The target is a DUF3768 domain-containing protein from Alphaproteobacteria: MDNAQSIAADKARIRALNDQLRQTFVGGQVALTRGVQALSAADRSTLFKLLQSFSDFSADNDPEEEHDFGALRLNGETYFFKIDYYDLSLEYASADPSDPARTARVLTLLRADEY

The starting binder is a nanobody of 121 residues: QWQLVESGGGLVQAGGSLRLSCTASGFTFSTYVMAWYRQTAGNEREWVAFIKSNGTKAYAKSVKGRFTISRDNAKNTVYLQMNSLKPEDTAVYYCATYEDPSLGETAEKYWGQGTPVTVSS

Predicted starting complex, target first:
């Protein structure tokens, strides 16, 4: 496998792992900032449904095609999700985000003004 | 010791365009998030747009489709192209920079001094 094919396979694997976490909450951690925690239970549930069904990836918000970021709207407010790749100790960046055995994947939901 | 210097503000008629620039020095620009905020008198600063080091962009609803953010890492400069300007875009525009926050933390932002923009009707 040449370098370009290996990079493309790694990106597709990263994208699939990120989609799994976003859609199912399996394969990593989901963190809520204070602004998201302050929502009512009903609004927070709606925000989770918006997150899990999100598909509006574009060249602007997803230039690397990893599906690691997006913008959600709820009641006229903008929220973001972002997925970060840490080593298993949560101290440093993952050495290989395509390898779930070496990666702690964290999805954070936050208000736009918290980013 | 870092600095952010904004330029390009001014007076423009509604429907017009301006291009703001923000040049950074004193830190590793290429790994930082660059953002634009704006502020009217008596109000808190309002987020306008950001661009991550990997090129990921987002915009406030009020400016999406009219404003475009971009960065030139070789020049340590971020730009905000503002088209179809409206009187409600009148504000002082601030450049901000920060490391991408981790583990649900909020960013500690570093700010420029601002460049005023007035849009007359």
């Amino acid at each position: 496998m040449d370098n370009a094919q290996s990079i493309a396979a790694d990106k597709a694997r990263i994208r699939a792992l990120n989609d799994q976490l976003r859609q199912t909450f399996v394969g990593g951690q989901v963190a809520l900032t204070r602004g998201v925690q302050a929502l009512s239970a009903a609004d927070r549930s709606t925000l989770f449904k918006l997150l899990q069904s999100f598909s509006d990836f574009s060249a602007d918000n997803d230039p690397e095609e990893e599906h690691d970021f997006g913008a959600l709207r709820l009641n006229g407010e903008t929220y973001f999700f972002k997925i970060d790749y840490y080593d298993l100790s949560l101290e440093y960046a993952s050495a290989d985000p395509s390898d779930p055995a070496r990666t702690a994947r964290v999805l954070t939901l936050l208000r736009a003004d918290e980013y | 010791q870092w600095q952010l210097v904004e330029s390009g503000g001014g007076l423009v008629q509604a429907g017009g365009s301006l291009r703001l620039s923000c040049t950074a020095s004193g830190f590793t620009f290429s790994t930082y998030v660059m953002a634009w905020y704006r502020q009217t008198a008596g109000n808190e600063r309002e987020w306008v747009a950001f661009i991550k080091s990997n090129g990921t962009k987002a915009y406030a609803k009020s400016v999406k489709g009219r404003f475009t953010i971009s960065r030139d890492n070789a020049k340590n400069t971020v730009y905000l192209q503002m088209n179809s300007l409206k009187p409600e875009d009148t504000a002082v525009y601030y450049c901000a920079t920060y490391e991408d926050p981790s583990l649900g933390e909020t960013a500690e932002k570093y700010w420029g001094q601002g460049t005023p923009v007035t849009v007359s009707s």

The site on the target combines aromatic residues (F69, F80 and Y86 on strands, Y115 at the chain's end) with acidic ones (D60, D68, D84, E114) and the basic K82. The binder's CDR2 loop lies against F69 and the loop around D60, while CDR3 reaches across Y115 and K82 to Y86. Structures and effects alike come from computer prediction, and nothing here is measured in a lab. Each trial edits the binder, starting from the best design so far and being compared with it.

The first trial changes K to Y at position 109, and predicted affinity decreases. In CDR3, K109 hydrogen bonds to the backbone of target Y115. The tyrosine variant cannot be placed reliably, but a flexible, positive side chain plausibly suits the target's acidic end better than a ring.

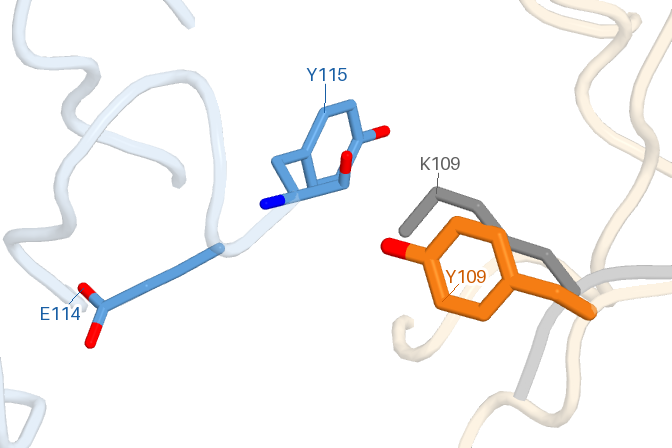
K (gray) to Y (orange) at position 109, overlaid on the earlier pose, with target E114 and Y115 in blue. Here and below, any dashes link polar atoms that lie close in one sampled model; the text counts only contacts that most of the models share.

With K to R at position 52, computed binding goes up sharply. The CDR2 lysine rests against target F69 and Y115. Arginine keeps the F69 contact, hydrogen bonds to Y115 and forms a salt bridge with target D68. Its flat, charged tip can lie against a ring while donating hydrogen bonds, which probably explains the gain. The edit is carried forward.

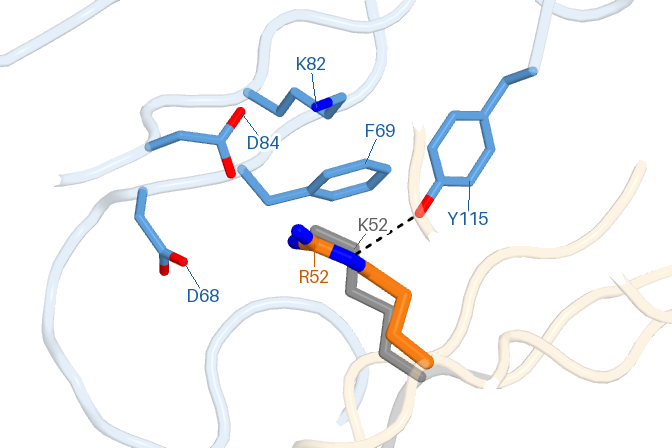
K to R at position 52, with target D68, F69, K82, D84 and Y115.

Changing F to K at position 50 greatly decreases predicted affinity. F50, in CDR2, sits among target F69, F80 and Y115, and the variant has no dependable pose. Lysine likely removes aromatic packing and puts a charge where little can compensate for it.

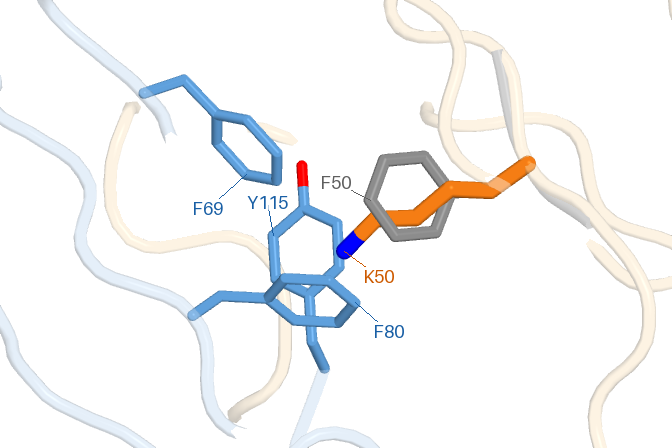
F to K at position 50, overlaid on the earlier pose, with target F69, F80 and Y115.

Next comes T to E at position 56, and computed binding goes down a long way. This CDR2 threonine touches target N61 and F69. The glutamate variant's placement is uncertain, though a longer, negative side chain may be unwelcome beside a target loop already rich in acids.

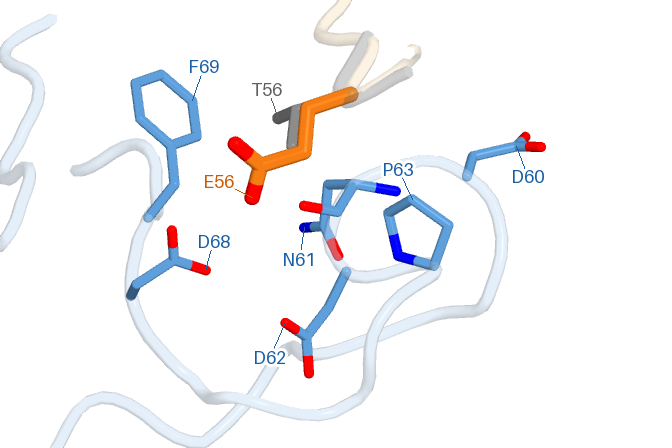
T to E at position 56, with target D60, N61, D62, P63, D68 and F69.

The edit L to P at position 103 increases predicted affinity. Both side chains contact target Y86 and V106, so the visible gains lie elsewhere in CDR3. Binder D100 now packs against target K82, and binder A107 meets target Y115 and makes a backbone hydrogen bond with E114. Proline restricts the backbone and may hold the loop in a shape that fits. P103 joins R52 in the best design so far.

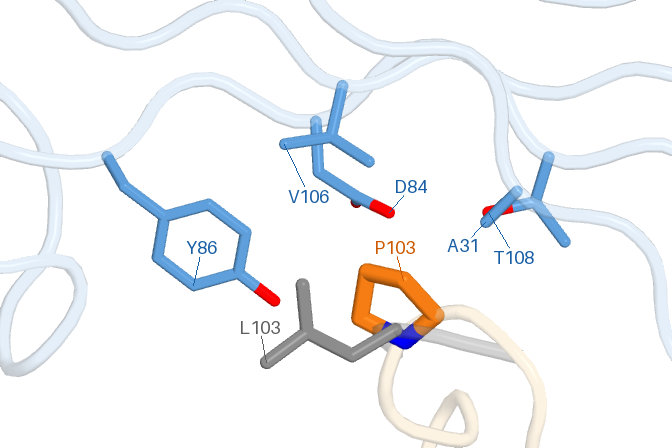
L to P at position 103, with target A31, D84, Y86, V106 and T108.

After Y to E at position 98, computed binding goes down steeply. The CDR3 tyrosine lies against target Y115, and with glutamate no trustworthy arrangement emerges. Lost ring contact and added negative charge near target E114 could both contribute.

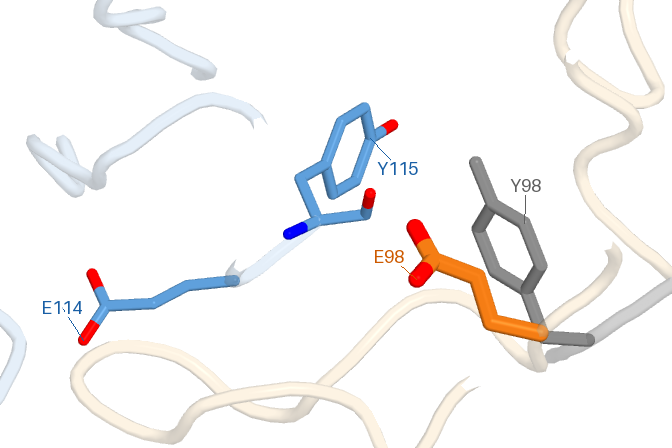
Y to E at position 98, with target E114 and Y115.

In CDR1, V to A at position 33 brings a large decrease in predicted affinity. Valine only grazes target Y115, and alanine makes no lasting contact. A few contacts even appear elsewhere, such as binder K61 with target R73, so the contacts do not explain the loss. Valine may support neighbouring binder side chains.

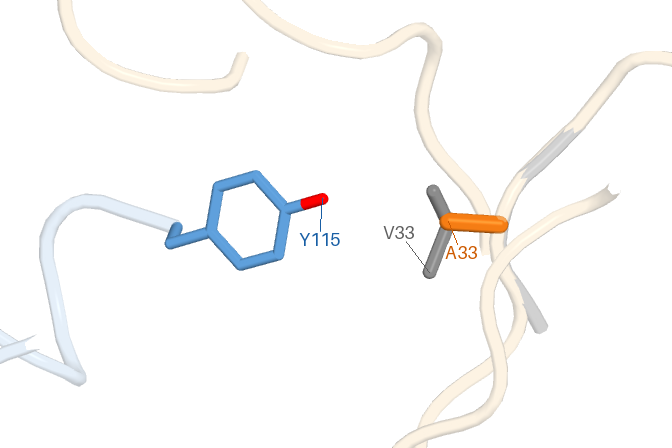
V to A at position 33, with target Y115.

A trial of R to N at position 52 sends computed binding down. Asparagine still hydrogen bonds to target Y115, but it lacks arginine's packing against F69 and Y115. Added contacts from binder V33 and W47 do not make up the difference, suggesting that reach and surface matter here as well as the hydrogen bond.

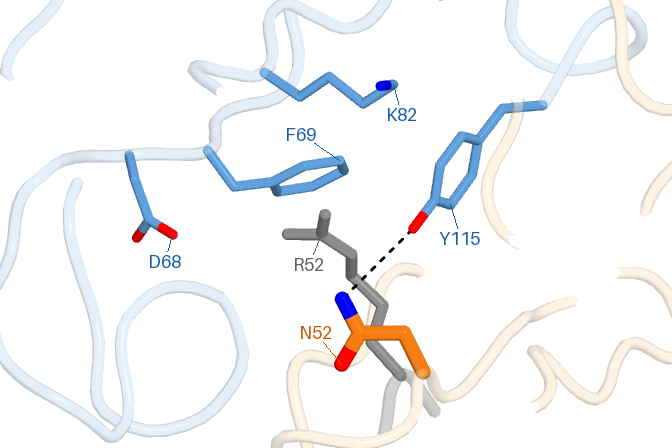
R to N at position 52, with target D68, F69, K82 and Y115.

For F to W at position 50, predicted affinity decreases sharply. Tryptophan touches the same target residues, F69, F80 and Y115, while binder D100 loses its packing against target K82. That small change hardly accounts for the result. Perhaps the space fits phenylalanine closely and a larger ring shifts its surroundings.

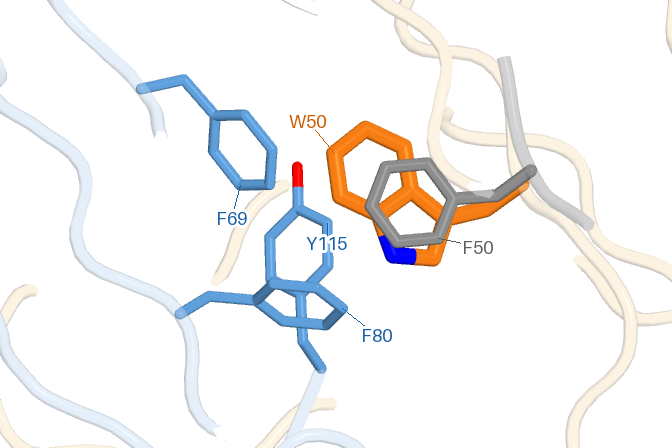
F to W at position 50, with target F69, F80 and Y115.

When the edit is G to K at position 104, computed binding goes down. This CDR3 glycine brushes target A31, L32, T33 and T108, whereas lysine finds no stable partner. The D100 and A107 contacts that arrived with P103 disappear, as though the loop has to move to accommodate a side chain.

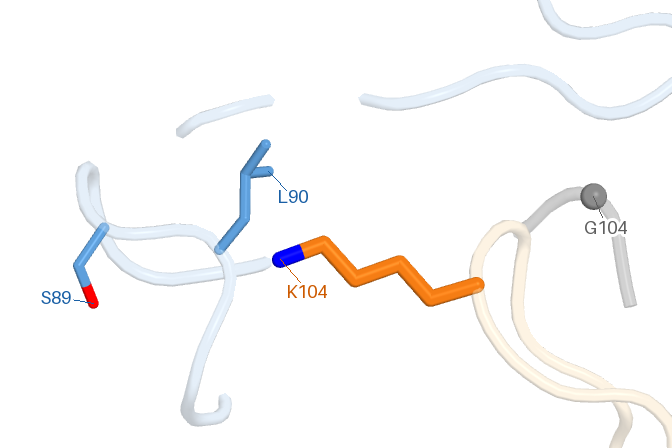
G to K at position 104, with the earlier binder overlaid on the new pose beside target S89 and L90.

Changing V to I at position 33 leaves predicted affinity about the same. Isoleucine turns a glancing touch on target Y115 into fuller packing, without clear benefit. Either branched side chain seems to supply the bulk that alanine lacks. V33 stays.

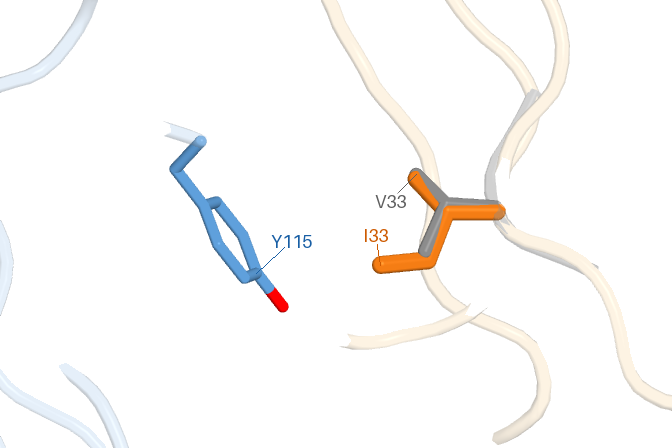
V to I at position 33, with target Y115.

With G to R at position 104, predicted affinity decreases. Like lysine, arginine gives up glycine's light contacts, gains no steady ones and costs the same D100 and A107 interactions. A salt bridge between binder R52 and target D68, absent from the best design so far, reappears without offsetting this. Both results suggest little tolerance for a long, positive side chain here.

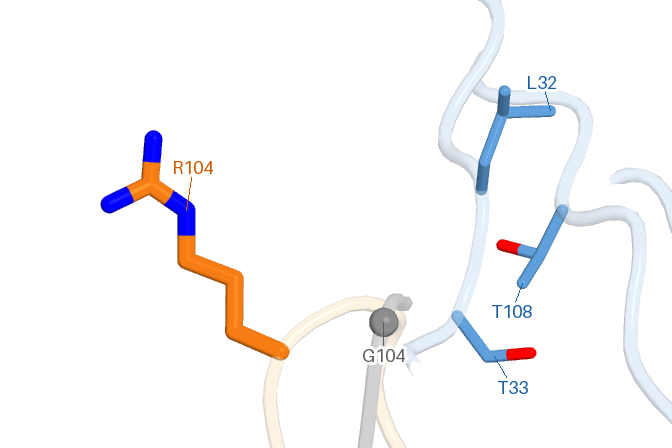
G to R at position 104, with target L32, T33 and T108.

The edit Y to A at position 98 takes computed binding far down. Alanine no longer holds contact with target Y115, and gains at binder W47 and R52 do not compensate. Since alanine adds no charge, losing the ring may be enough to explain the glutamate result too.

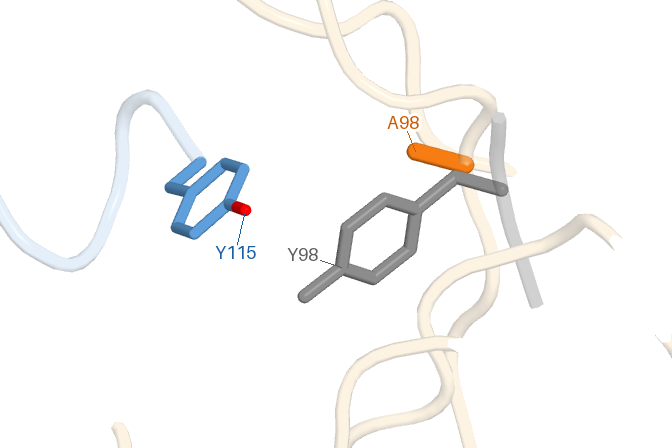
Y to A at position 98, with target Y115.

After N to G at position 54, computed binding is essentially unchanged. The CDR2 asparagine skims target P63, E64 and D68, and glycine still skims the first two. This side chain appears to contribute little, and the best design so far keeps N54.

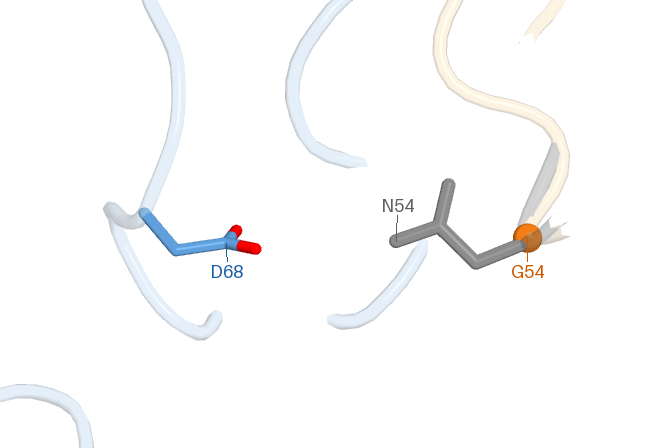
N to G at position 54, with target D68.

Changing R to Y at position 52 decreases predicted affinity greatly. Arginine engages target F69 and Y115, but the tyrosine variant yields no reliable pose to inspect. Even with aromatic neighbours, a rigid, neutral ring seems a poor substitute for a flexible, positive side chain.

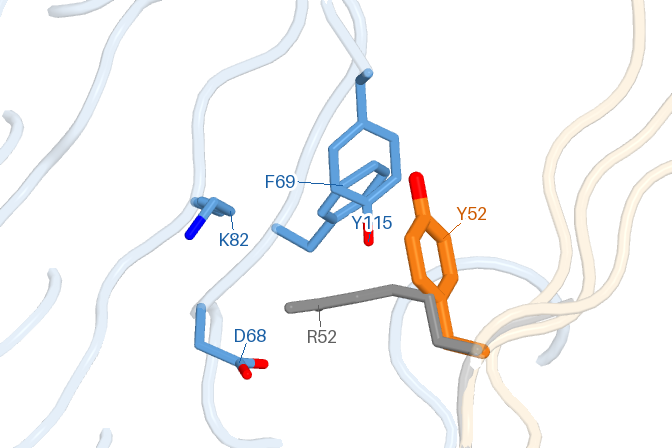
R to Y at position 52, overlaid on the earlier pose, with target D68, F69, K82 and Y115.

With R to H at position 52, computed binding goes down heavily. Histidine scarcely reaches target Y115, losing both the hydrogen bond and the F69 packing. New contacts elsewhere, including a salt bridge from binder K64 to target D56, do not rescue it. Being shorter and mostly uncharged, histidine probably cannot do arginine's job.

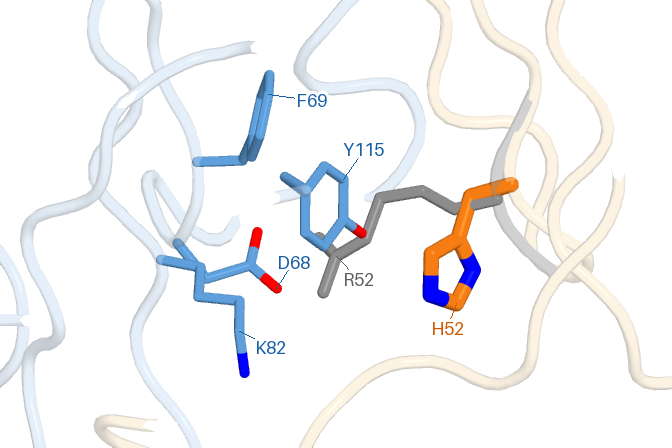
R to H at position 52, with target D68, F69, K82 and Y115.

For A to L at position 107, predicted affinity decreases. Leucine still touches target Y115 but loses alanine's backbone hydrogen bond with E114. Binder T106 and D100 also stop packing against target E114 and K82, respectively, although binder S102 gains a hydrogen bond to target Y86. The extra bulk likely pushes this stretch of CDR3 away.

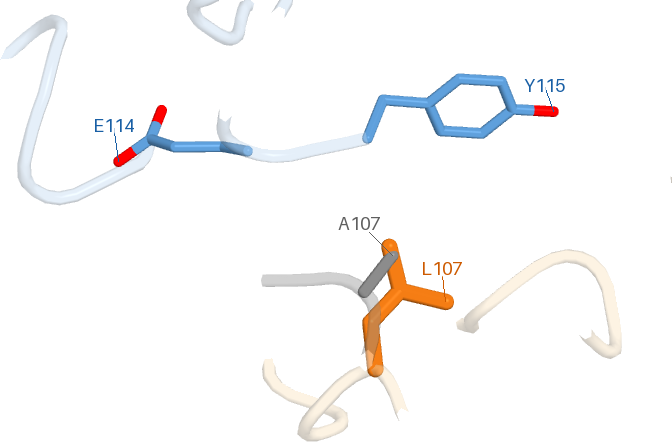
A to L at position 107, with target E114 and Y115.

The best design overall carries K to R at position 52 and L to P at position 103, with a confidently modelled interface and far higher predicted affinity than the start: QWQLVESGGGLVQAGGSLRLSCTASGFTFSTYVMAWYRQTAGNEREWVAFIRSNGTKAYAKSVKGRFTISRDNAKNTVYLQMNSLKPEDTAVYYCATYEDPSPGETAEKYWGQGTPVTVSS

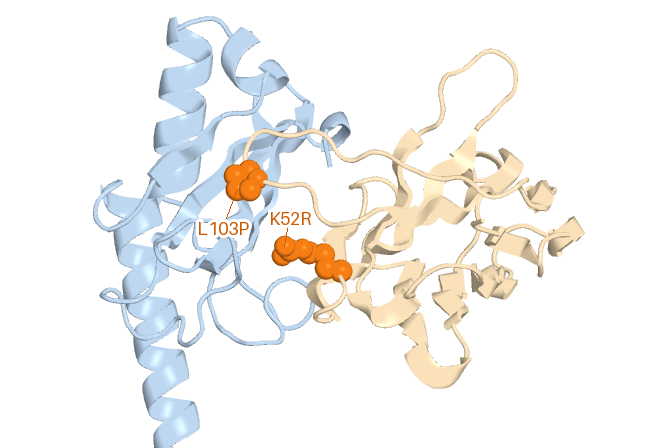
The final complex, with the target pale blue, the binder pale orange and the changed side chains, R52 and P103, as orange spheres.

Against this target, the predictions favor a binder that surrounds Y115 and covers F69 and F80. On the binder, that means phenylalanine at position 50, arginine at 52 and tyrosine at 98, supported by valine or isoleucine at 33. Threonine suits position 56, beside the backbone hydrogen bond from binder K57 to target D60, while position 54 accepts asparagine or glycine.

In CDR3, they favor proline at 103 against target Y86 and V106, with glycine at 104 and alanine at 107 apparently letting the loop lie close. The preferred design also keeps binder D100 paired with target K82, and binder K109 bonded to the backbone of target Y115. The changes to avoid are charge or a larger ring at 50, shorter or aromatic replacements at 52, glutamate at 56, trimming 33 or 98, bulk at 104 or 107, and tyrosine at 109.